# Mutating a nanobody against a YdhG-like protein

The target was a YdhG-like domain-containing protein from Bacteroidota.

Target sequence: MQKTKPKDIDEYISGFPKNIQDHLQEIRNTVKNAAPDATEAIKYDMPTFMLSGNLVHFAAFKNHIGFYPVPRNSDEFKEELSDFKGEKSTVQFSFDKPLPLDLIDRIVRYQVKKNLGK

Starting nanobody (VHH), numbered sequentially along the chain: EVQLVESGGGLVQPGRSLTLSCAASGFTFDDYAMGWYRQAPGKQRELVAAIAGKIAEYIDSVRGRFTISRDNAKNSIYLQMNSLRPEDTALYYCARRSGGFYDDENYGYWGQGTQVTVSS

Predicted structure:
Amino acid sequence: MQKTKPKDIDEYISGFPKNIQDHLQEIRNTVKNAAPDATEAIKYDMPTFMLSGNLVHFAAFKNHIGFYPVPRNSDEFKEELSDFKGEKSTVQFSFDKPLPLDLIDRIVRYQVKKNLGK
Amino acid sequence: EVQLVESGGGLVQPGRSLTLSCAASGFTFDDYAMGWYRQAPGKQRELVAAIAGKIAEYIDSVRGRFTISRDNAKNSIYLQMNSLRPEDTALYYCARRSGGFYDDENYGYWGQGTQVTVSS
Repeated sequence: MQKTKPKDIDEYISGFPKNIQDHLQEIRNTVKNAAPDATEAIKYDMPTFMLSGNLVHFAAFKNHIGFYPVPRNSDEFKEELSDFKGEKSTVQFSFDKPLPLDLIDRIVRYQVKKNLGK
Repeated sequence: EVQLVESGGGLVQPGRSLTLSCAASGFTFDDYAMGWYRQAPGKQRELVAAIAGKIAEYIDSVRGRFTISRDNAKNSIYLQMNSLRPEDTALYYCARRSGGFYDDENYGYWGQGTQVTVSS
């Protein structure tokens, strides 16, 4: 049977082992708290929060969670993000380390200001 | 049905460049993240680059040398491979990524692959 796109973040999360589900739910809750006016969606087969367009995406991979976008060239975040693998606007959070929920919260709040033109 | 067709592989000398193409059909291309994967002889298939909308991700060994891009009007993704090395020798696959699973090797939709061989 062919795999189908999850219809929402609940369905996406339900397809993983419990420990991965817990990680995904922690990120989801952190994003909700940082961006209470954002809505949930699935874009590019990934959990996505929307606020005046795409706000952030995240997804579980074999050994990490990917989170996008992140402001790697911002002076506020540049040094802190340099400890994490990823590209110019992406970051990987390894499953063998605690999720940096405070950093995620600050990134989401930064992206909210950017999307709202502040 | 879902079809992914890779092209552009070949035999090249170290330091040269190649551009891989993947033409997709049978699904709403714009709705999906896409990726390039490779499998060298005796090794497991590994992600090389992925793209979702405007956001691209690369493994460390290709960062700065490879660039993934997509053209939604042509239902295609590309992989520009510069400064090729012998360790880049592999069968390269285009894949539609599934967001419902964390196991990279179980995406369900792969092309036939295009061979890249980097040798003197």

All structures and outcomes below were predicted by computation, and none was measured.

## 1. A33G

Entry note: the A33G variant was predicted to bind about as tightly as the starting design, which remained the reference. The mutation removed a methyl group from CDR1. Neither nanobody could be placed reliably on the target, so there were no contacts to compare.

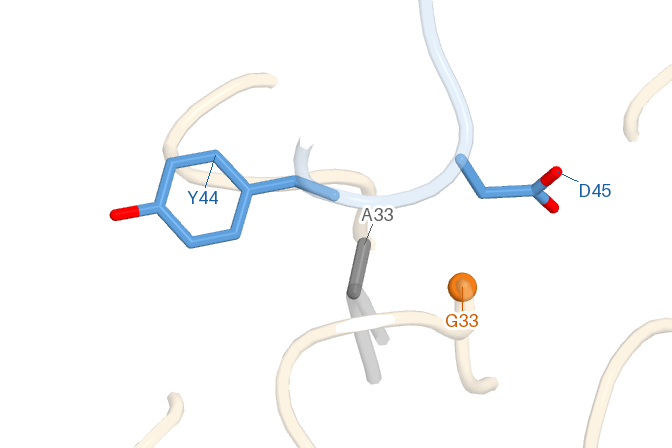
A33G near target Y44 and D45, with the old side chain in gray, the new one in orange and target residues in blue. These views use one predicted model apiece and draw its polar contacts as dashes; the text follows the consensus of the predictions, so the two can differ.

## 2. R97F and F101K

Our calculations indicated that R97F with F101K was neutral toward complex formation. The pair moved a positive charge along CDR3 and an aromatic ring the opposite way. The binding mode stayed unresolved, and neither mutation was kept.

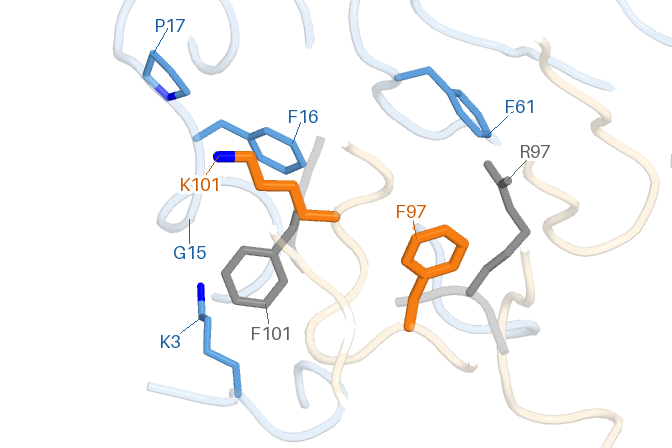
F101K and R97F with target K3, F16, P17 and F61.

## 3. A33P

My guess from the modelling was that A33P weakened binding. Proline restricts the backbone and removes its amide hydrogen, either of which might have hindered CDR1, but there were no dependable contacts to support this. The reference stood.

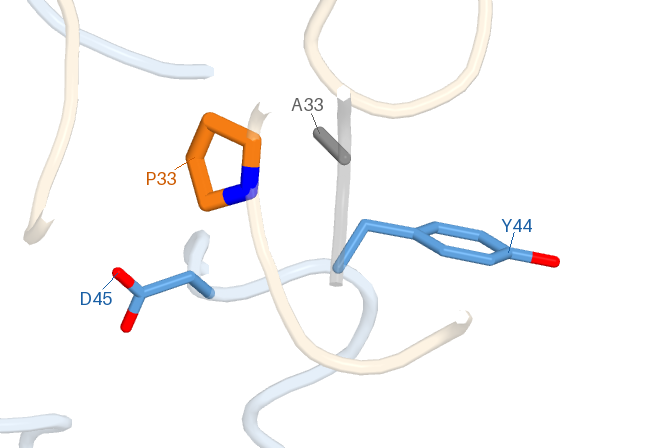
A33P beside target Y44 and D45.

## 4. G53Y

Entry note: the G53Y variant was expected to bind much like the reference. Replacing a flexible CDR2 glycine with a large aromatic residue did not settle the nanobody on the target, and the mutation was dropped.

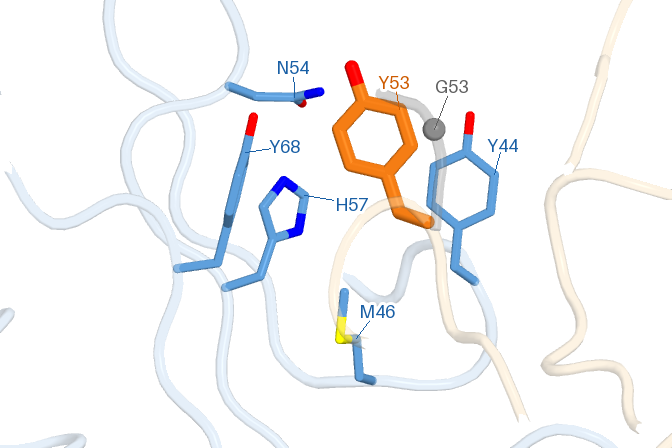
G53Y among target Y44, M46, N54, H57 and Y68.

## 5. Y58W, G100E and F101P

Our calculations indicated that Y58W, G100E and F101P together disfavored complex formation. This candidate enlarged a CDR2 ring and put an acid and a rigid proline into CDR3. With its placement uncertain, the loss could not be traced to any one mutation, and all were discarded.

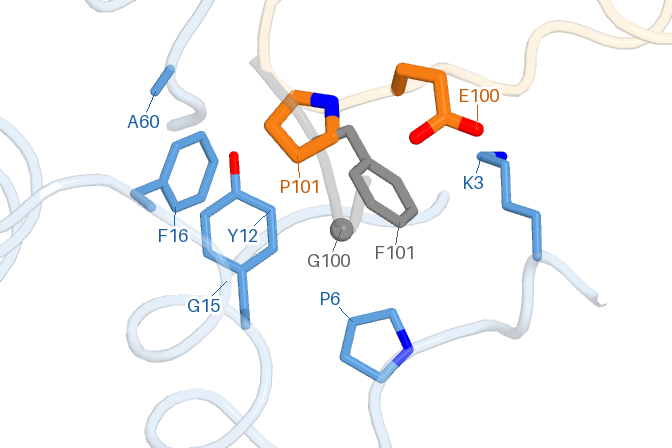
F101P and G100E near target K3, P6, Y12, F16 and A60.

## 6. Y109T

My reading of the prediction was that Y109T left binding unchanged. A small, branched polar side chain replaced the ring at the end of CDR3. No trustworthy interface emerged, and the reference kept its tyrosine.

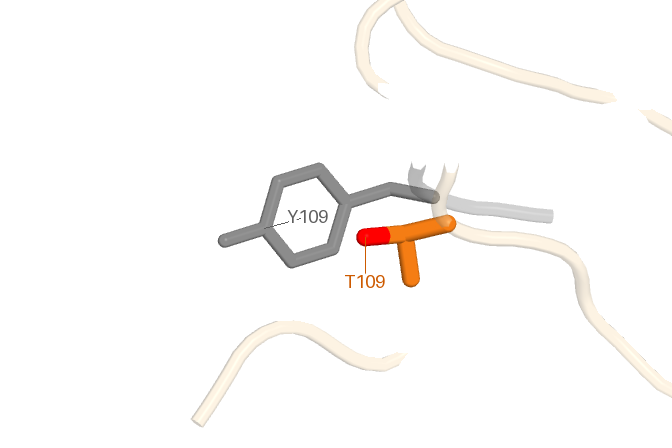
Y109T, with the old binder overlaid on the new pose and no target residue close enough to draw.

## 7. N106S

Entry note: the N106S variant roughly matched the reference in predicted affinity. Trading an amide for a smaller hydroxyl group kept this CDR3 position polar and left the docking ambiguous. The candidate was set aside.

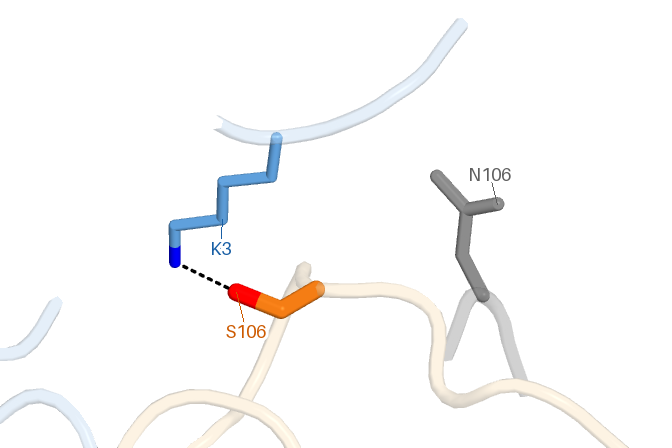
N106S near target K3, with the old binder overlaid on the new pose.

## 8. Y32L

Our calculations indicated that Y32L neither favored nor disfavored the complex. Leucine preserved hydrophobic bulk in CDR1 without the ring or hydroxyl. The nanobody still lacked a convincing position, so the starting design remained the reference.

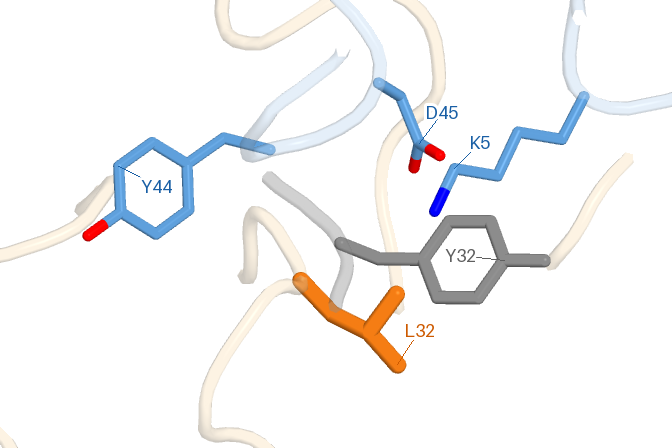
Y32L with target K5, Y44 and D45.

## 9. A33G and I55L

My guess from the models was that A33G with I55L strengthened binding greatly. Where the reference had no reliable placement, this candidate docked in a defined way. In CDR2, L55 lay against target M46, A59, F61, G66, Y68 and T90, a largely hydrophobic patch on the strands and nearby loops. In CDR1, G33 only grazed target D45.

Since A33G alone had been neutral, I55L appeared necessary for the gain, though it may have needed the glycine too. Leucine branches farther from the backbone than isoleucine and plausibly fitted the patch better. Both mutations entered the reference.

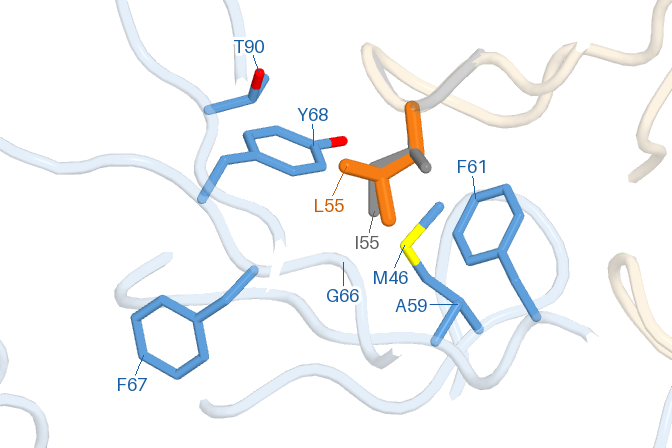
I55L among target M46, A59, F61, G66, Y68 and T90, with the old binder overlaid on the new pose.

## 10. A52G

Entry note: the A52G variant was predicted to bind more tightly than the reference. This CDR2 position made only glancing contact with target Y44 and M46, before and after. Elsewhere, framework R70 came to rest against target Y44, framework N72 hydrogen-bonded to the same tyrosine, and binder S98 bonded to the backbone of target K3. A salt bridge from binder D31 to target K5 was lost.

Removing the methyl group may have let the nanobody settle more closely around target Y44. The mutation was carried forward.

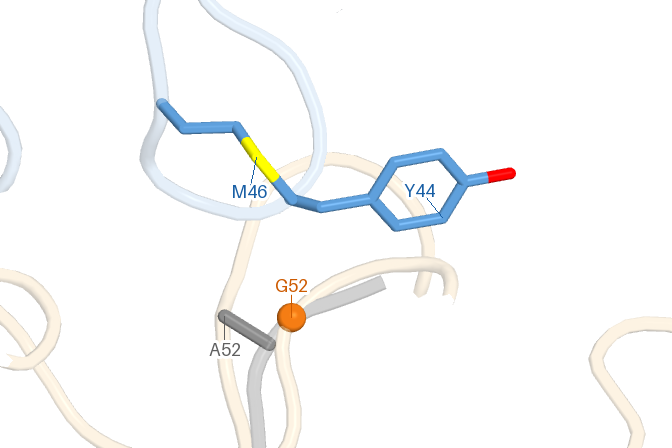
A52G beside target Y44 and M46.

## 11. G53K, L55M and F101W

Our calculations indicated that G53K, L55M and F101W together strongly disfavored complex formation. In the reference, binder G53 had skimmed target Y44, M46 and Y68, binder L55 had filled the hydrophobic patch, and binder F101 had leaned on target A59 and F61. The candidate lost its defined binding mode altogether.

A long, charged lysine beside a more flexible methionine might have unseated CDR2, but the three effects could not be separated. The reference was retained.

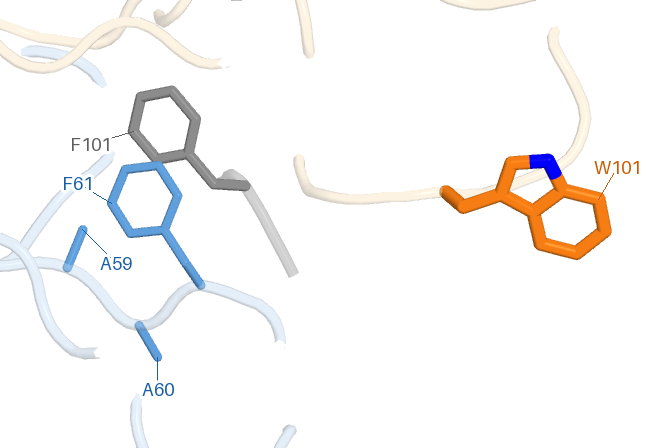
F101W near target A59, A60 and F61, with the variant overlaid on the earlier design's pose.

## 12. E57D

My reading of the computed result was that E57D strengthened binding. The shorter CDR2 acid kept its contact with target F61 and added target H64. Binder L55 also reached target F58 and F67, and binder F101 met target D45, while binder Y32 left target K5. With charge unchanged, a closer fit seemed the likely cause. This candidate became the reference.

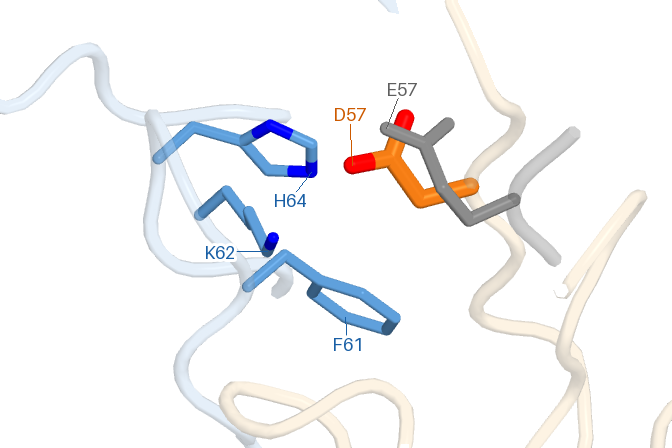
E57D with target F61, K62 and H64.

## 13. G108D

Entry note: the G108D variant was modelled as binding less tightly than the reference. The CDR3 glycine had brushed target M1, whereas aspartate found no lasting partner. Binder R97 gained a salt bridge to target D45, and binder Y32 and F101 met target K5 and F16, respectively. However, CDR2 lost its contacts with target F58, F67 and H64, suggesting an unhelpful shift of the whole nanobody. Glycine was kept.

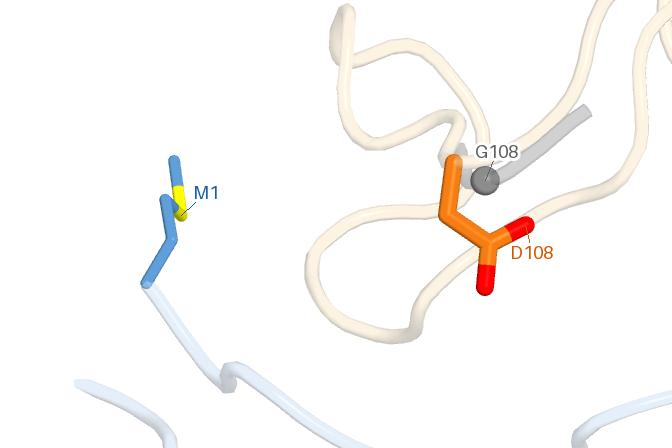
G108D near target M1.

## 14. D30E, F101W and N106S

Our calculations indicated that D30E, F101W and N106S together favored complex formation. In CDR1, E30 preserved the packing and backbone hydrogen bond with target Y44 and added a further bond to it, perhaps through its longer reach. In CDR3, W101 stayed against target F61 but exchanged packing on target D45 and M46 for backbone-to-backbone bonds with target A60 and K62. Binder S106 touched target K3 more lightly than asparagine had.

Binder G33 and G99 also paired with the backbone of target Y44, and binder Y32 returned to target K5, although CDR2 let go of target F58, F67 and H64. The added backbone pairing may have driven the gain, but no single mutation could be credited. All three joined the reference.

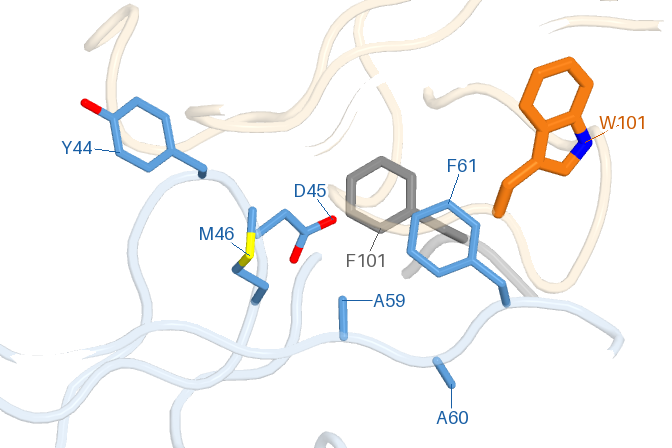
F101W among target Y44, D45, M46, A59, A60 and F61.

## 15. R97H

My guess, based on the prediction, was that R97H weakened binding. Both CDR3 residues made only marginal contact with target D45, so the contacts did not explain the result. Arginine's positive charge might have helped at a distance near that acid. R97 stayed in the reference.

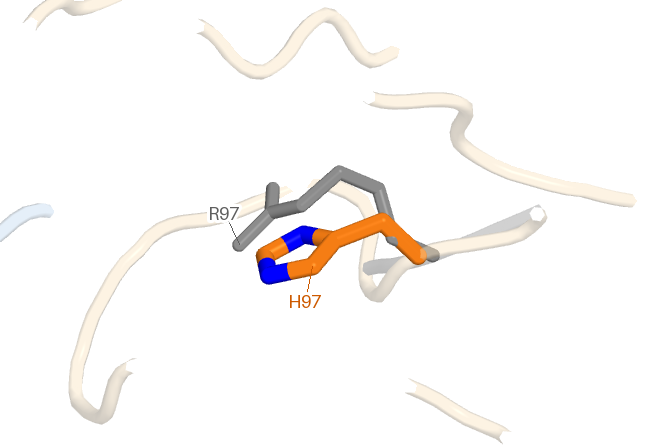
R97H, with no target residue close enough to draw.

## 16. G52D

Entry note: the G52D variant was predicted to bind far less tightly than the reference. Where glycine had lightly touched target Y44 and M46, the CDR2 aspartate pressed on target F61 and brought its negative charge close to target D45. Binder E30 and G33 lost their backbone bonds to target Y44, and E30 lost its packing there too.

New contacts elsewhere with target K3, K62 and H64 did not compensate. Added bulk and charge repulsion probably displaced CDR1, and the mutation was rejected.

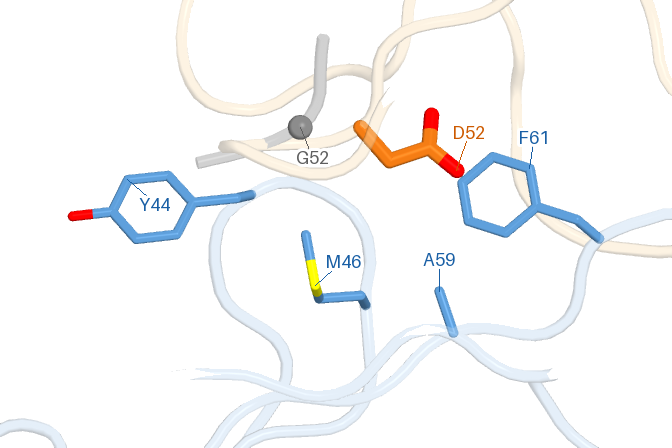
G52D with target Y44, M46, A59 and F61.

## 17. W101Y, E105T and S106T

Our calculations indicated that W101Y, E105T and S106T, all in CDR3, strongly disfavored complex formation. Binder Y101 still lay against target F61 but lacked the backbone bonds to target A60 and K62. Binder residue 105 moved its faint contact from target K3 to M1, and residue 106 drifted off target K3.

Backbone pairing of binder G33 and G99 with the target's Y44–D45 loop also broke, although G99 found a different bond to target D45. The lost pairing likely mattered, but the responsible mutation was not isolated. The reference stood.

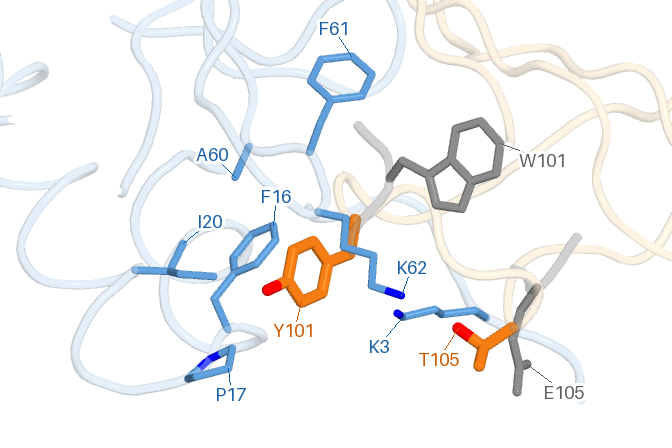
W101Y and E105T near target K3, F16, A60, F61 and K62, with the old binder overlaid on the new pose.

## 18. E30D, G52A and L55F

My reading of the models was that E30D, G52A and L55F together weakened binding greatly. Binder D30 still rested on target Y44 but no longer hydrogen-bonded to it, and binder G33, R70 and N72 lost their interactions with that tyrosine. Binder A52, like glycine, only grazed target Y44 and M46.

Binder F55 added target A59 and F67 to the leucine's contacts, and binder D31 regained its salt bridge to target K5. These gains apparently could not offset the looser hold on target Y44. The mutations' separate effects were unresolved, and none was kept.

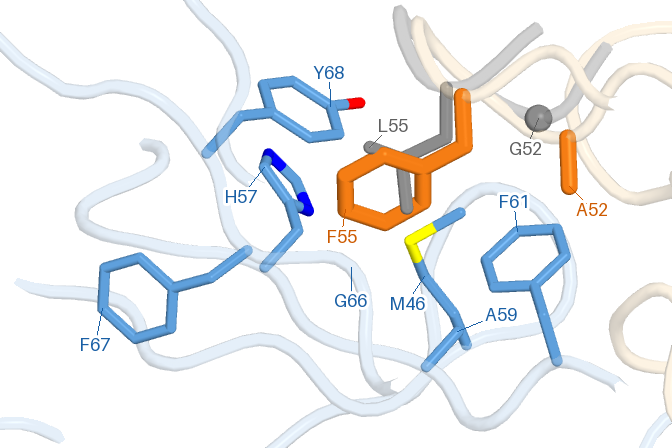
L55F and G52A among target M46, A59, F61, F67 and Y68.

## The best design and what the target wants

Candidate 14 was the best overall, with far stronger predicted binding than the start. It carried D30E, A33G, A52G, I55L, E57D, F101W and N106S.

Final sequence: EVQLVESGGGLVQPGRSLTLSCAASGFTFEDYGMGWYRQAPGKQRELVAAIGGKLADYIDSVRGRFTISRDNAKNSIYLQMNSLRPEDTALYYCARRSGGWYDDESYGYWGQGTQVTVSS

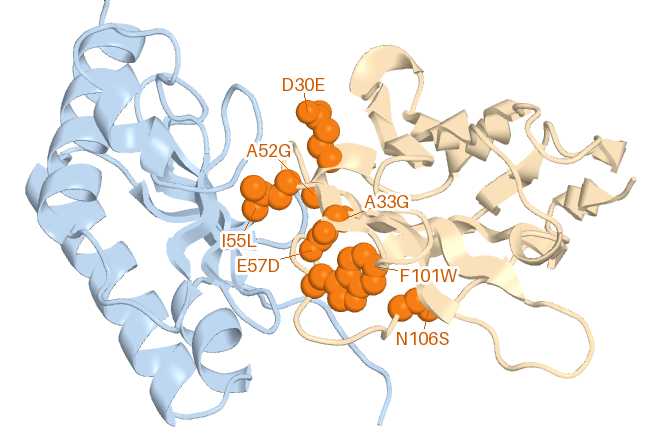
The final complex, with the target in pale blue, the binder in pale orange and side chains that differ from the start as orange spheres.

The predictions favored leucine at binder position 55, seated on target M46, F61, G66, Y68 and T90. It was flanked by binder K54 on target Y68 and a short acid at binder position 57 on target F61. They also favored a close hold on the target's Y44–D45 loop, with backbone bonds from binder E30, D31, G33 and G99, support from framework R70 and N72, and glycine at binder position 52.

In CDR3, the favored design kept arginine at 97 and had tryptophan at 101, against target F61 and backbone-bonded to target A60 and K62, although tryptophan was only tested alongside other mutations. Further aromatic residues extended the interface, with binder Y102 on target F16, P17 and I20, and binder Y32 and Y107 around target K5.

The predictions argued against aspartate at binder position 52 or 108, histidine at 97 and, in the starting design, proline at 33. Candidates that broke backbone pairing with target Y44 had much weaker predicted binding, even when they gained packing or a salt bridge elsewhere.